User: What is the target, and where is the site?

Reply: It is a polymer-forming cytoskeletal protein from Cohnella, possibly just one domain. The site spans strands, loops and a hydrophobic helical patch. All structures and binding effects here are predictions, not measurements.

User: The target sequence is: MTMAIPANNGNMRLVGETTMNGGTFGRITIIGESKLNGATECESFSCTGNSEVDGDLTAGKLKVIGELEIAGDLKARSVSVTGETRVKGGAQGDLLNVRGGEFAVGADCEFEEIKVYGAIRAGGLLSADRMELRLFGGSLASEIGGGHILIKMSKKLAIKKLFSLHDFGTIKVGTIEGDTIELEHTAADVVRGNRVTIGPGCEIGRVEYRGELKVSAKAKVGSQARVE

The starting 87-residue minibinder is: MKKKKESEAMVKLIEAFKKYLDKLDELDDEDAHFAQMMFSKVVKAAVKAGGSNDDDSDEDYDEFYEEVRKLLSFLQSNDPLKKALNN

A model of the two together, with the target as the first chain:
């Protein structure tokens, strides 16, 4: 008799097509298709393939290669996504790193640092002390907040042709507020900051800045005001 | 039985792809990040093909091969690992 006791603090390796209940675990490693029924807590969650968690997910580290859907909230210290991850609730943690793909959150998305190569969508506030978005897919947030915000569009033509993407590399936001803000190909109603650069392809309703403002000749800004 | 063997082969292929993706993780370059996204689509399709029922198997393998073809086409002109070796 050999028995792994996977209930609490156990490590789990799921290969192929699997289904299991949620719970508390150490390291969860998934290769293939997996469904976890219920809230799941673990030290690390690594999935390669197509997985879903039918509940909240709390992890120290989350690494996704392929597709992951979380029906509830995501809380993770570190998130690395290659492919697609969708969180129906909110997401929070320390580091969000979308290395190539899309990350979608139904509510607020709050990390200390957000780095995206691809696309990001938030139903509410997208927030980080440091935010670097390098976009090659359509992105969306209700509000963006942070200290240092950099949003750029990928200009790689081979990528655009291969994926046939509409809204390639653009983002739409209601309000962007931060200290240092540099934007390209961003549509926003209001931008507020200390040092603000409005680059090519931007369409901004109003900019309020404290220190300095630079506006590209290829940008559209409705109004601008220096404030205290 | 046939589907079980195909699923096991697809899992082994996914593990090999994961090793290559780990090497791409070491690069911070636009082509590497896009290649990672394309590899993830191949992985997704491989898993789907290995786990699908009998009715969908040919369509799932066609999708997998299409994603592989797209990836190879991109790498032919934009191989981030070759670019990294050349500076």
């Amino acid at each position: 008799m050999t028995m792994a006791i996977p209930a609490n603090n156990g490590n789990m390796r799921l290969v192929g097509e699997t289904t299991m209940n949620g719970g508390t675990f150490g390291r969860i490693t998934i290769i293939g298709e997996s469904k976890l029924n219920g809230a799941t807590e673990c030290e690390s969650f690594s999935c390669t393939g197509n997985s879903e968690v039918d509940g909240d997910l709390t992890a120290g580290k989350l690494k996704v290669i392929g597709e992951l859907e979380i029906a509830g909230d995501l809380k993770a210290r570190s998130v690395s996504v290659t492919g697609e991850t969708r969180v129906k609730g909110g997401a929070q943690g320390d580091l969000l790193n979308v290395r190539g793909g899309e990350f979608a959150v139904g509510a607020d998305c709050e990390f200390e640092e957000i780095k995206v190569y691809g696309a990001i969508r938030a139903g509410g506030l997208l927030s980080a002390d440091r935010m670097e978005l390098r976009l090659f897919g359509g992105s969306l947030a209700s509000e963006i907040g942070g200290g240092h915000i950099l949003i750029k569009m990928s200009k790689k033509l081979a990528i655009k042709k291969l994926f046939s993407l509409h809204d390639f590399g653009t983002i739409k936001v209601g309000t962007i507020e931060g200290d240092t803000i540099e934007l390209e190909h961003t549509a926003a109603d209001v931008v507020r900051g200390n040092r603000v650069t409005i680059g090519p392809g931007c369409e901004i309703g109003r900019v309020e800045y404290r220190g300095e403002l630079k506006v590209s000749a290829k940008a559209k800004v409705g109004s601008q005001a220096r404030v205290e | 039985m046939k589907k079980k063997k195909e699923s096991e082969a697809m899992v082994k292929l996914i593990e090999a792809f994961k090793k290559y993706l780990d090497k791409l993780d070491e690069l911070d370059d636009e082509d590497a990040h896009f290649a990672q996204m394309m590899f993830s689509k191949v992985v997704k399709a491989a898993v789907k093909a290995g786990g699908s029922n009998d009715d969908d198997s040919d369509e799932d393998y066609d999708e997998f091969y299409e994603e592989v073809r797209k990836l190879l086409s991109f790498l032919q002109s934009n191989d981030p690992l070759k670019k990294a070796l050349n500076n």

Substitutions are always in the binder, and each variant is compared with the best design so far, the incumbent. What about Ile14Phe + Glu15Thr + Lys48Val?

Reply: Ile14 rests on target Ile31 and Thr48, Glu15 pairs with target Arg13, and Lys48 grazes the surface. This variant is predicted to diminish binding sharply. No reliable placement emerges, so blame is hard to assign.

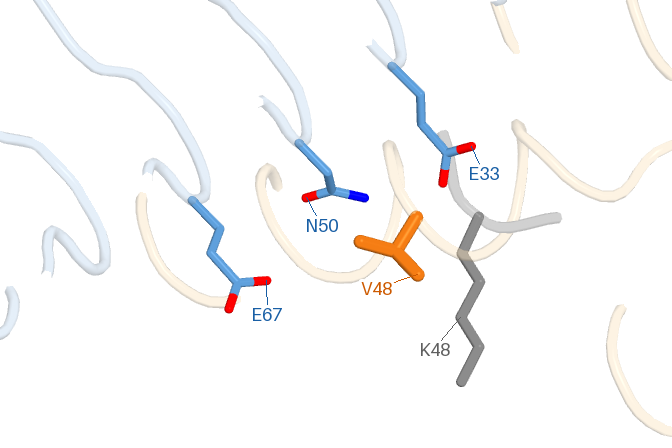
Lys48Val overlaid on the incumbent's pose near target Glu33 and Asn50, with the old side chain gray, the new orange and the target blue. Only one of the repeated predictions is pictured each time, with dashes for its possible hydrogen bonds; the description keeps to bonds found in a majority of the models.

User: Val47Asn?

Reply: Val47 lies against target Gly32, Glu33 and Gly49. Predicted binding falls steeply, and the pose becomes uncertain. The flat, glycine-lined surface probably suits a nonpolar group better than an amide.

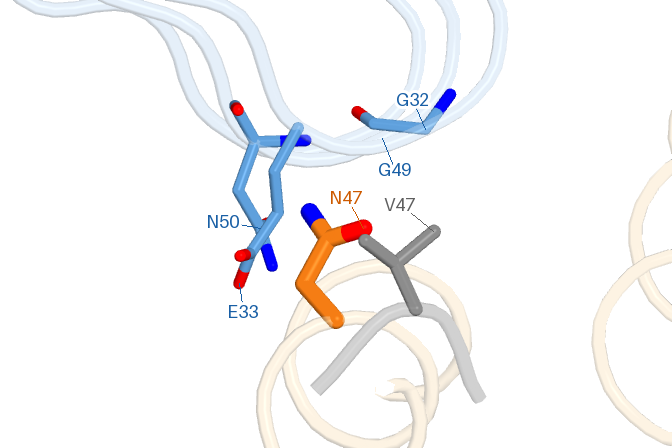
Val47Asn overlaid on the incumbent's pose near target Gly32, Glu33 and Gly49.

User: His33Tyr + Phe34Ile + Met38Leu?

Reply: His33 hydrogen-bonds to the target's Arg99 backbone, while Phe34 and Met38 meet its hydrophobic patch around Phe163. Together they are predicted to diminish binding greatly, leaving no trustworthy pose to explain why.

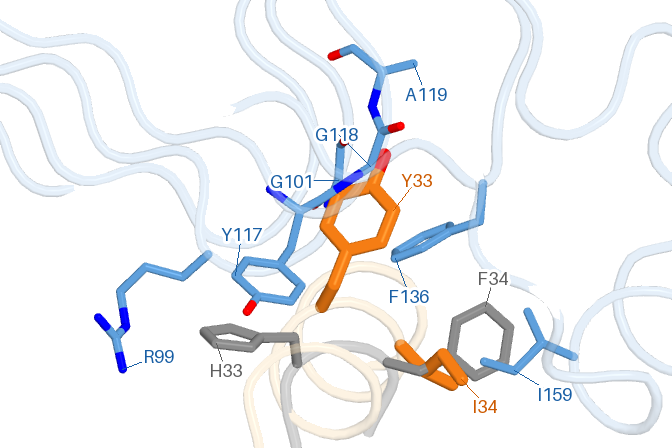
His33Tyr + Phe34Ile overlaid on the incumbent's pose near target Arg99, Tyr117 and Phe136.

User: Val11Ala + Glu15Ile + Ser40Ile?

Reply: These positions touch target Val15, Arg13 and Thr82, respectively. A large loss of binding is predicted, with no settled pose. Losing a salt bridge or crowding position 40 could contribute.

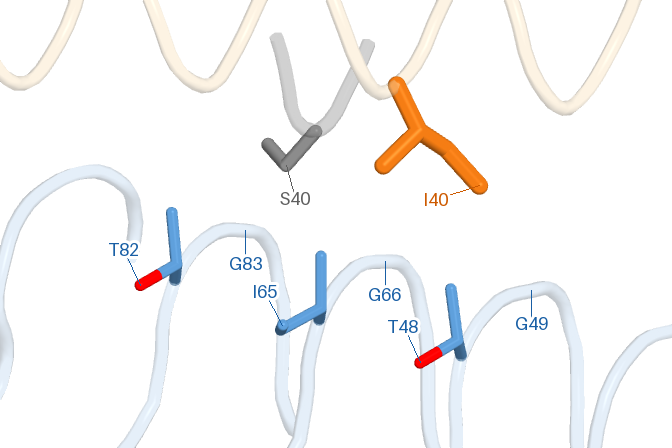
Ser40Ile near target Ile65, Gly66 and Thr82.

User: Lys44Val?

Reply: Lys44, in the second helix, forms salt bridges with target Glu67 and Glu84. The substitution is predicted to boost binding, and becomes the incumbent. Valine sits against target Gly66 and Glu67, so compact packing may be worth more here than exposed charge pairs.

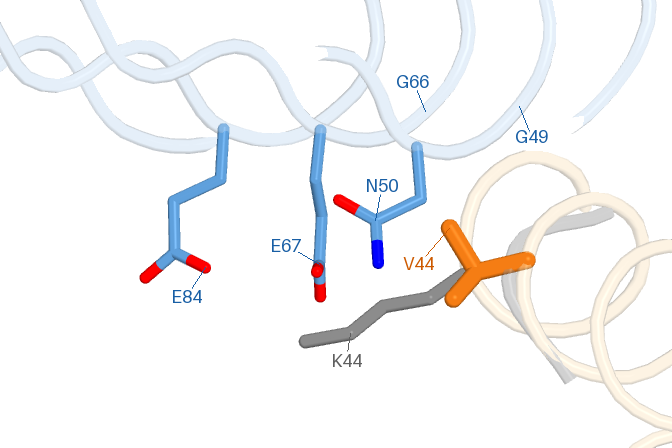
Lys44Val near target Gly66, Glu67 and Glu84.

User: Phe34Gly + Gln36His + Ser40Gly?

Reply: Phe34 contacts target Phe136, Gln36 skims target Thr82, and Ser40 rests on that threonine. Modelled binding drops heavily. His36 gains a hydrogen bond to Thr82, but both glycines give up packing and may loosen the helix.

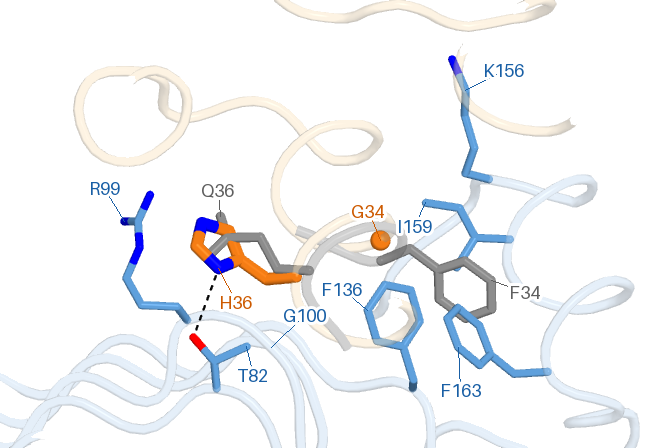
Phe34Gly + Gln36His near target Thr82, Arg99 and Phe136.

User: Asp25Tyr + Gln36Ser + Met38Leu?

Reply: Asp25 pairs with target Arg99, while Gln36 and Met38 now make little contact. The trio is predicted to boost binding and is carried forward. Tyr25 lies against Arg99 and hydrogen-bonds to target Thr82, and binder Lys18 gains a hydrogen bond to target Thr48. Tyrosine is a plausible contributor, though not isolated.

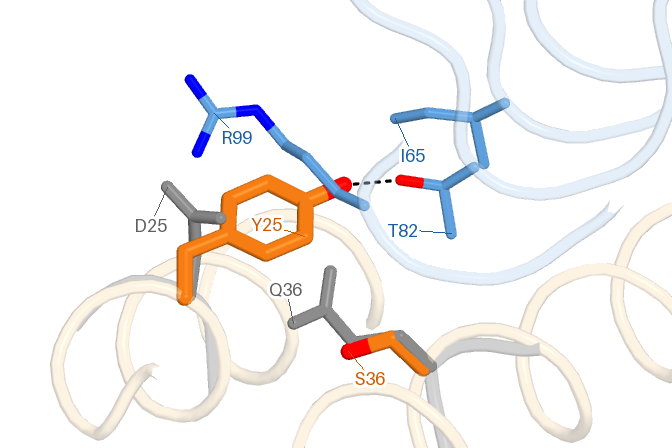
Asp25Tyr + Gln36Ser near target Ile65, Thr82 and Arg99.

User: Leu21Thr + Asp28Glu + Asp29Val?

Reply: Leu21 covers target Ile65, Asp28 pairs with target Lys115, and Asp29 brushes target Tyr117. The prediction is much diminished binding. The Ile65 contact and salt bridge survive, but Lys18 loses its hydrogen bond. Threonine may cover Ile65 less well.

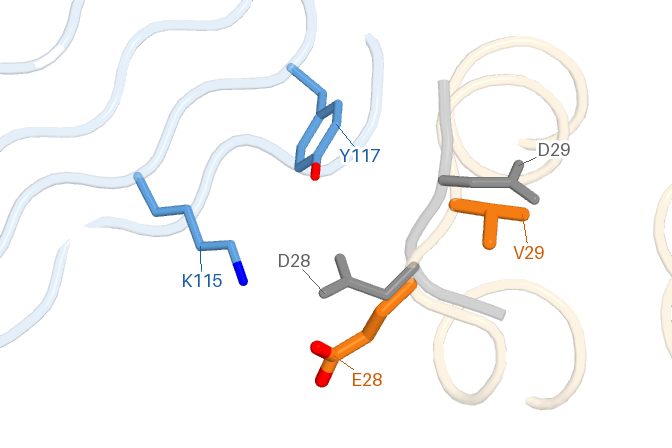
Asp28Glu + Asp29Val near target Lys115 and Tyr117.

User: Ile14Met + Phe34Ile + Phe74Asn?

Reply: Ile14 touches target Ile31 and Thr48, and both phenylalanines meet the hydrophobic patch. This combination is predicted to diminish binding severely. Met14 keeps its partners, but Ile34 and Asn74 reach less of the patch, probably leaving it poorly covered.

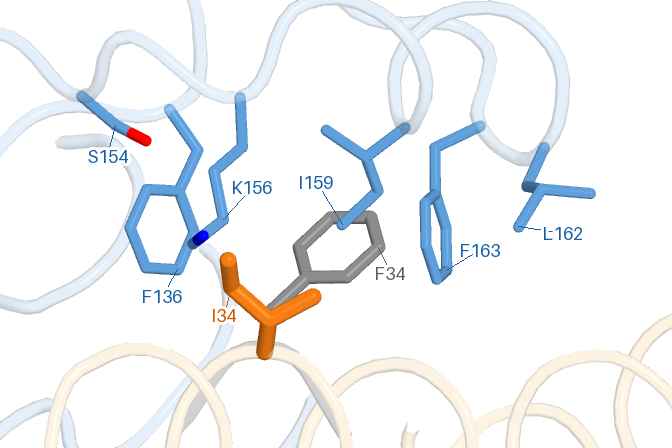
Phe34Ile near target Phe136, Ile159, Leu162 and Phe163.

User: Tyr25Asp + Ser40Asn + Gly51Ser?

Reply: Tyr25 and Ser40 both contact target Thr82, and Gly51 sits near target Glu17. Binding is expected to suffer greatly. Asp25 regains its salt bridge, but the hydrogen bonds from Tyr25 and Lys18 disappear. The larger Asn40 may also disturb the fit.

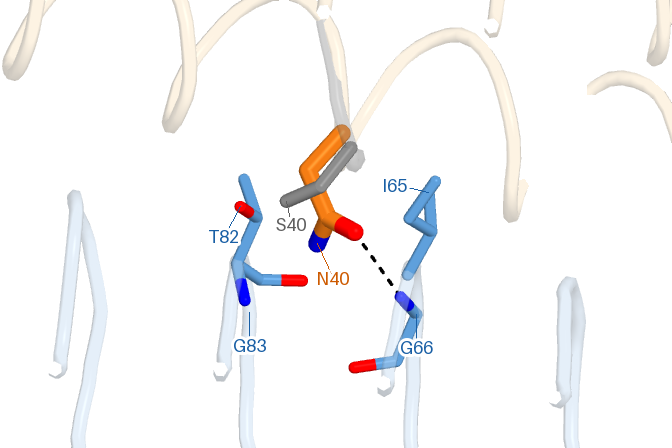
Ser40Asn near target Gly66, Thr82 and Gly83.

User: Phe34Ile alone?

Reply: Phe34 touches target Phe136, Ile159, Leu162 and Phe163. Predicted binding is essentially unchanged, so the incumbent stays. Isoleucine keeps the first two contacts, which apparently suffice. That points to Ile14Met or Phe74Asn in their shared variant's loss.

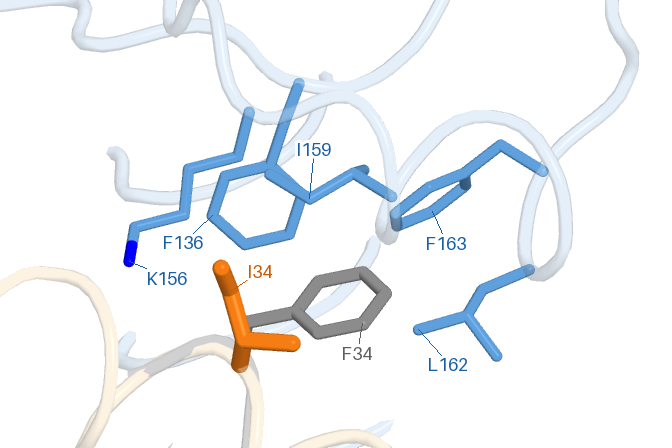
Phe34Ile near target Phe136, Ile159 and Phe163.

User: Met10Lys + Phe34Arg + Phe74Met?

Reply: Met10 has no lasting contact, while Phe34 and Phe74 share the hydrophobic patch. These are predicted to diminish binding drastically, and no dependable pose remains. Arginine's charge plausibly suits that patch poorly.

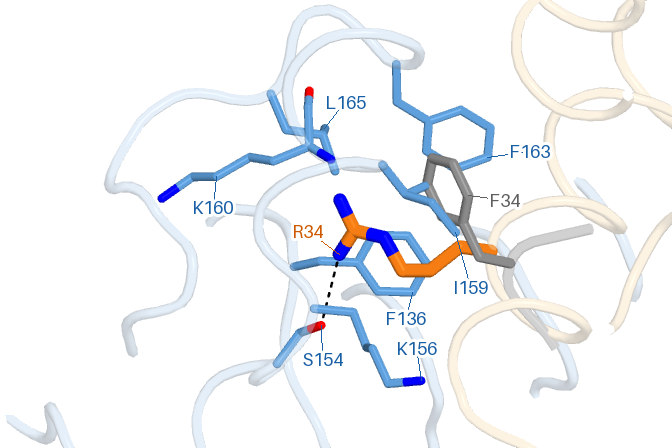
Phe34Arg near target Phe136, Lys156 and Ile159.

User: Leu21Lys?

Reply: Leu21, in the first helix, rests on target Ile65. Lysine is predicted to diminish binding. It still reaches Ile65, but brings a positive charge near target Lys63, which likely repels it.

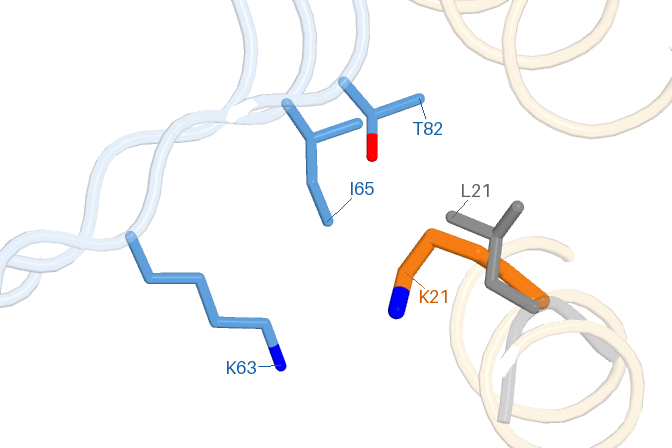
Leu21Lys near target Lys63 and Ile65.

User: Tyr25Asp + Glu30Thr + Val47Gly?

Reply: Tyr25 hydrogen-bonds to target Thr82, Glu30 to target Ser154, and Val47 covers target Gly32 and Gly49. Computed binding declines sharply. Both hydrogen bonds vanish and Gly47 makes no lasting contact, so the damage may be spread out.

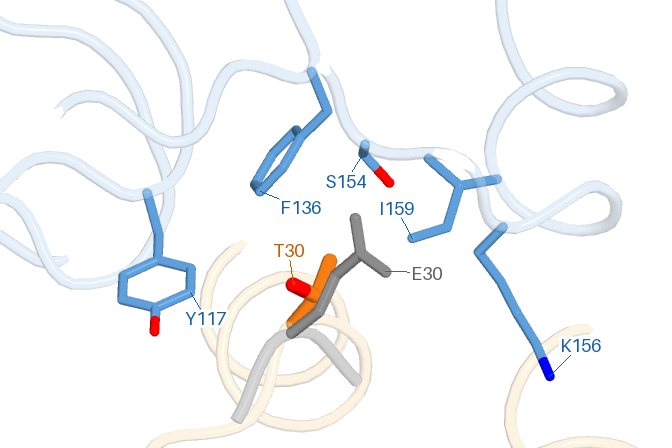
Glu30Thr near target Phe136, Ser154 and Ile159.

User: Met1Asn + Ser7Glu + His33Tyr?

Reply: Met1 has no stable partner, Ser7 grazes target Val15, and His33 contacts target Arg99 and Tyr117. The set is predicted to boost binding, making a new incumbent. Glu7 settles against Val15, and Tyr33 keeps both partners without the backbone hydrogen bond. Added packing may help. His33Tyr also appeared in a losing variant, so context seems to matter.

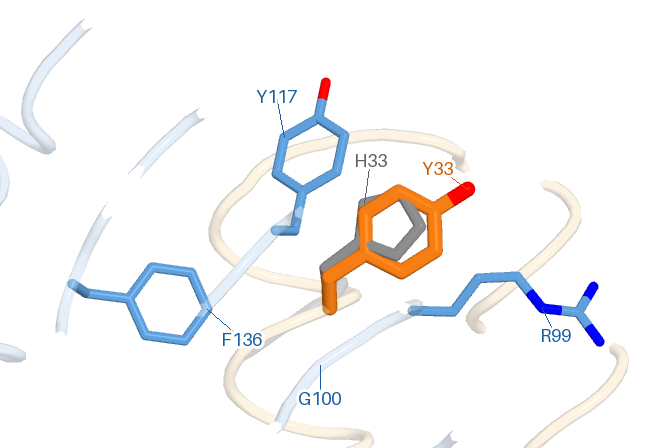
His33Tyr near target Arg99, Tyr117 and Phe136.

User: Glu30Asn + Tyr33Gly + Phe34Tyr?

Reply: Glu30 hydrogen-bonds to target Ser154, Tyr33 meets target Arg99 and Tyr117, and Phe34 spans the hydrophobic patch. Little change in binding is predicted, and the incumbent stands. Asn30 loses the hydrogen bond, Gly33 hardly makes contact, and Tyr34 keeps only target Phe136. New hydrogen bonds from binder Asp28 to Tyr117 may compensate.

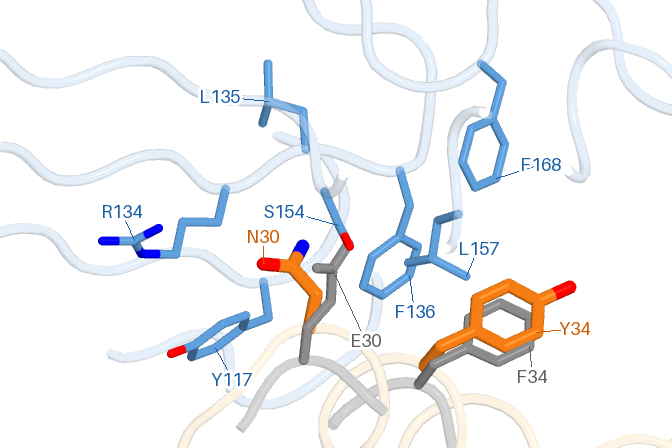
Glu30Asn + Phe34Tyr near target Tyr117, Phe136 and Ser154.

User: Which design comes out best?

Reply: The one carrying Met1Asn + Ser7Glu + Asp25Tyr + His33Tyr + Gln36Ser + Met38Leu + Lys44Val. It has a confidently modelled interface and is predicted to bind far better than the start.

Its sequence is: NKKKKEEEAMVKLIEAFKKYLDKLYELDDEDAYFASMLFSKVVVAAVKAGGSNDDDSDEDYDEFYEEVRKLLSFLQSNDPLKKALNN

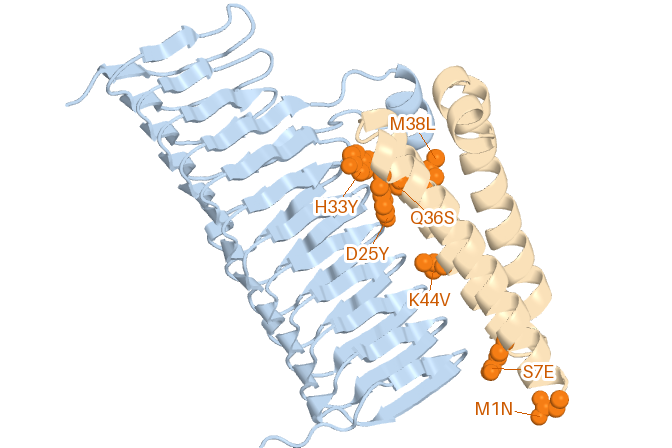
The final complex, with the target pale blue, the binder pale orange and substituted side chains as orange spheres.

User: What does this target want from a binder?

Reply: The predictions favor compact nonpolar side chains at binder positions 44 and 47, over the target's glycines, and leucine at 21, over its Ile65. Single substitutions support these choices.

The remaining evidence comes mostly from combinations and contacts. Binder Val11 and Ile14 cover target Ile31, while Phe34, Met37 and Phe74 cover the hydrophobic patch, with isoleucine tolerated at 34. Tyrosine at 25 and serine at 40 appear to suit target Thr82, and position 33 seems more flexible. Binder Lys18 and Glu30 supply hydrogen bonds, and Asp28 and Asp31 pair with target Lys115 and Lys156.

The predictions argue against asparagine at 47, positive charge near target Lys63 and, less certainly, charged or small polar residues on the hydrophobic patch. They also suggest that a salt bridge is not always worth keeping when close packing can replace it.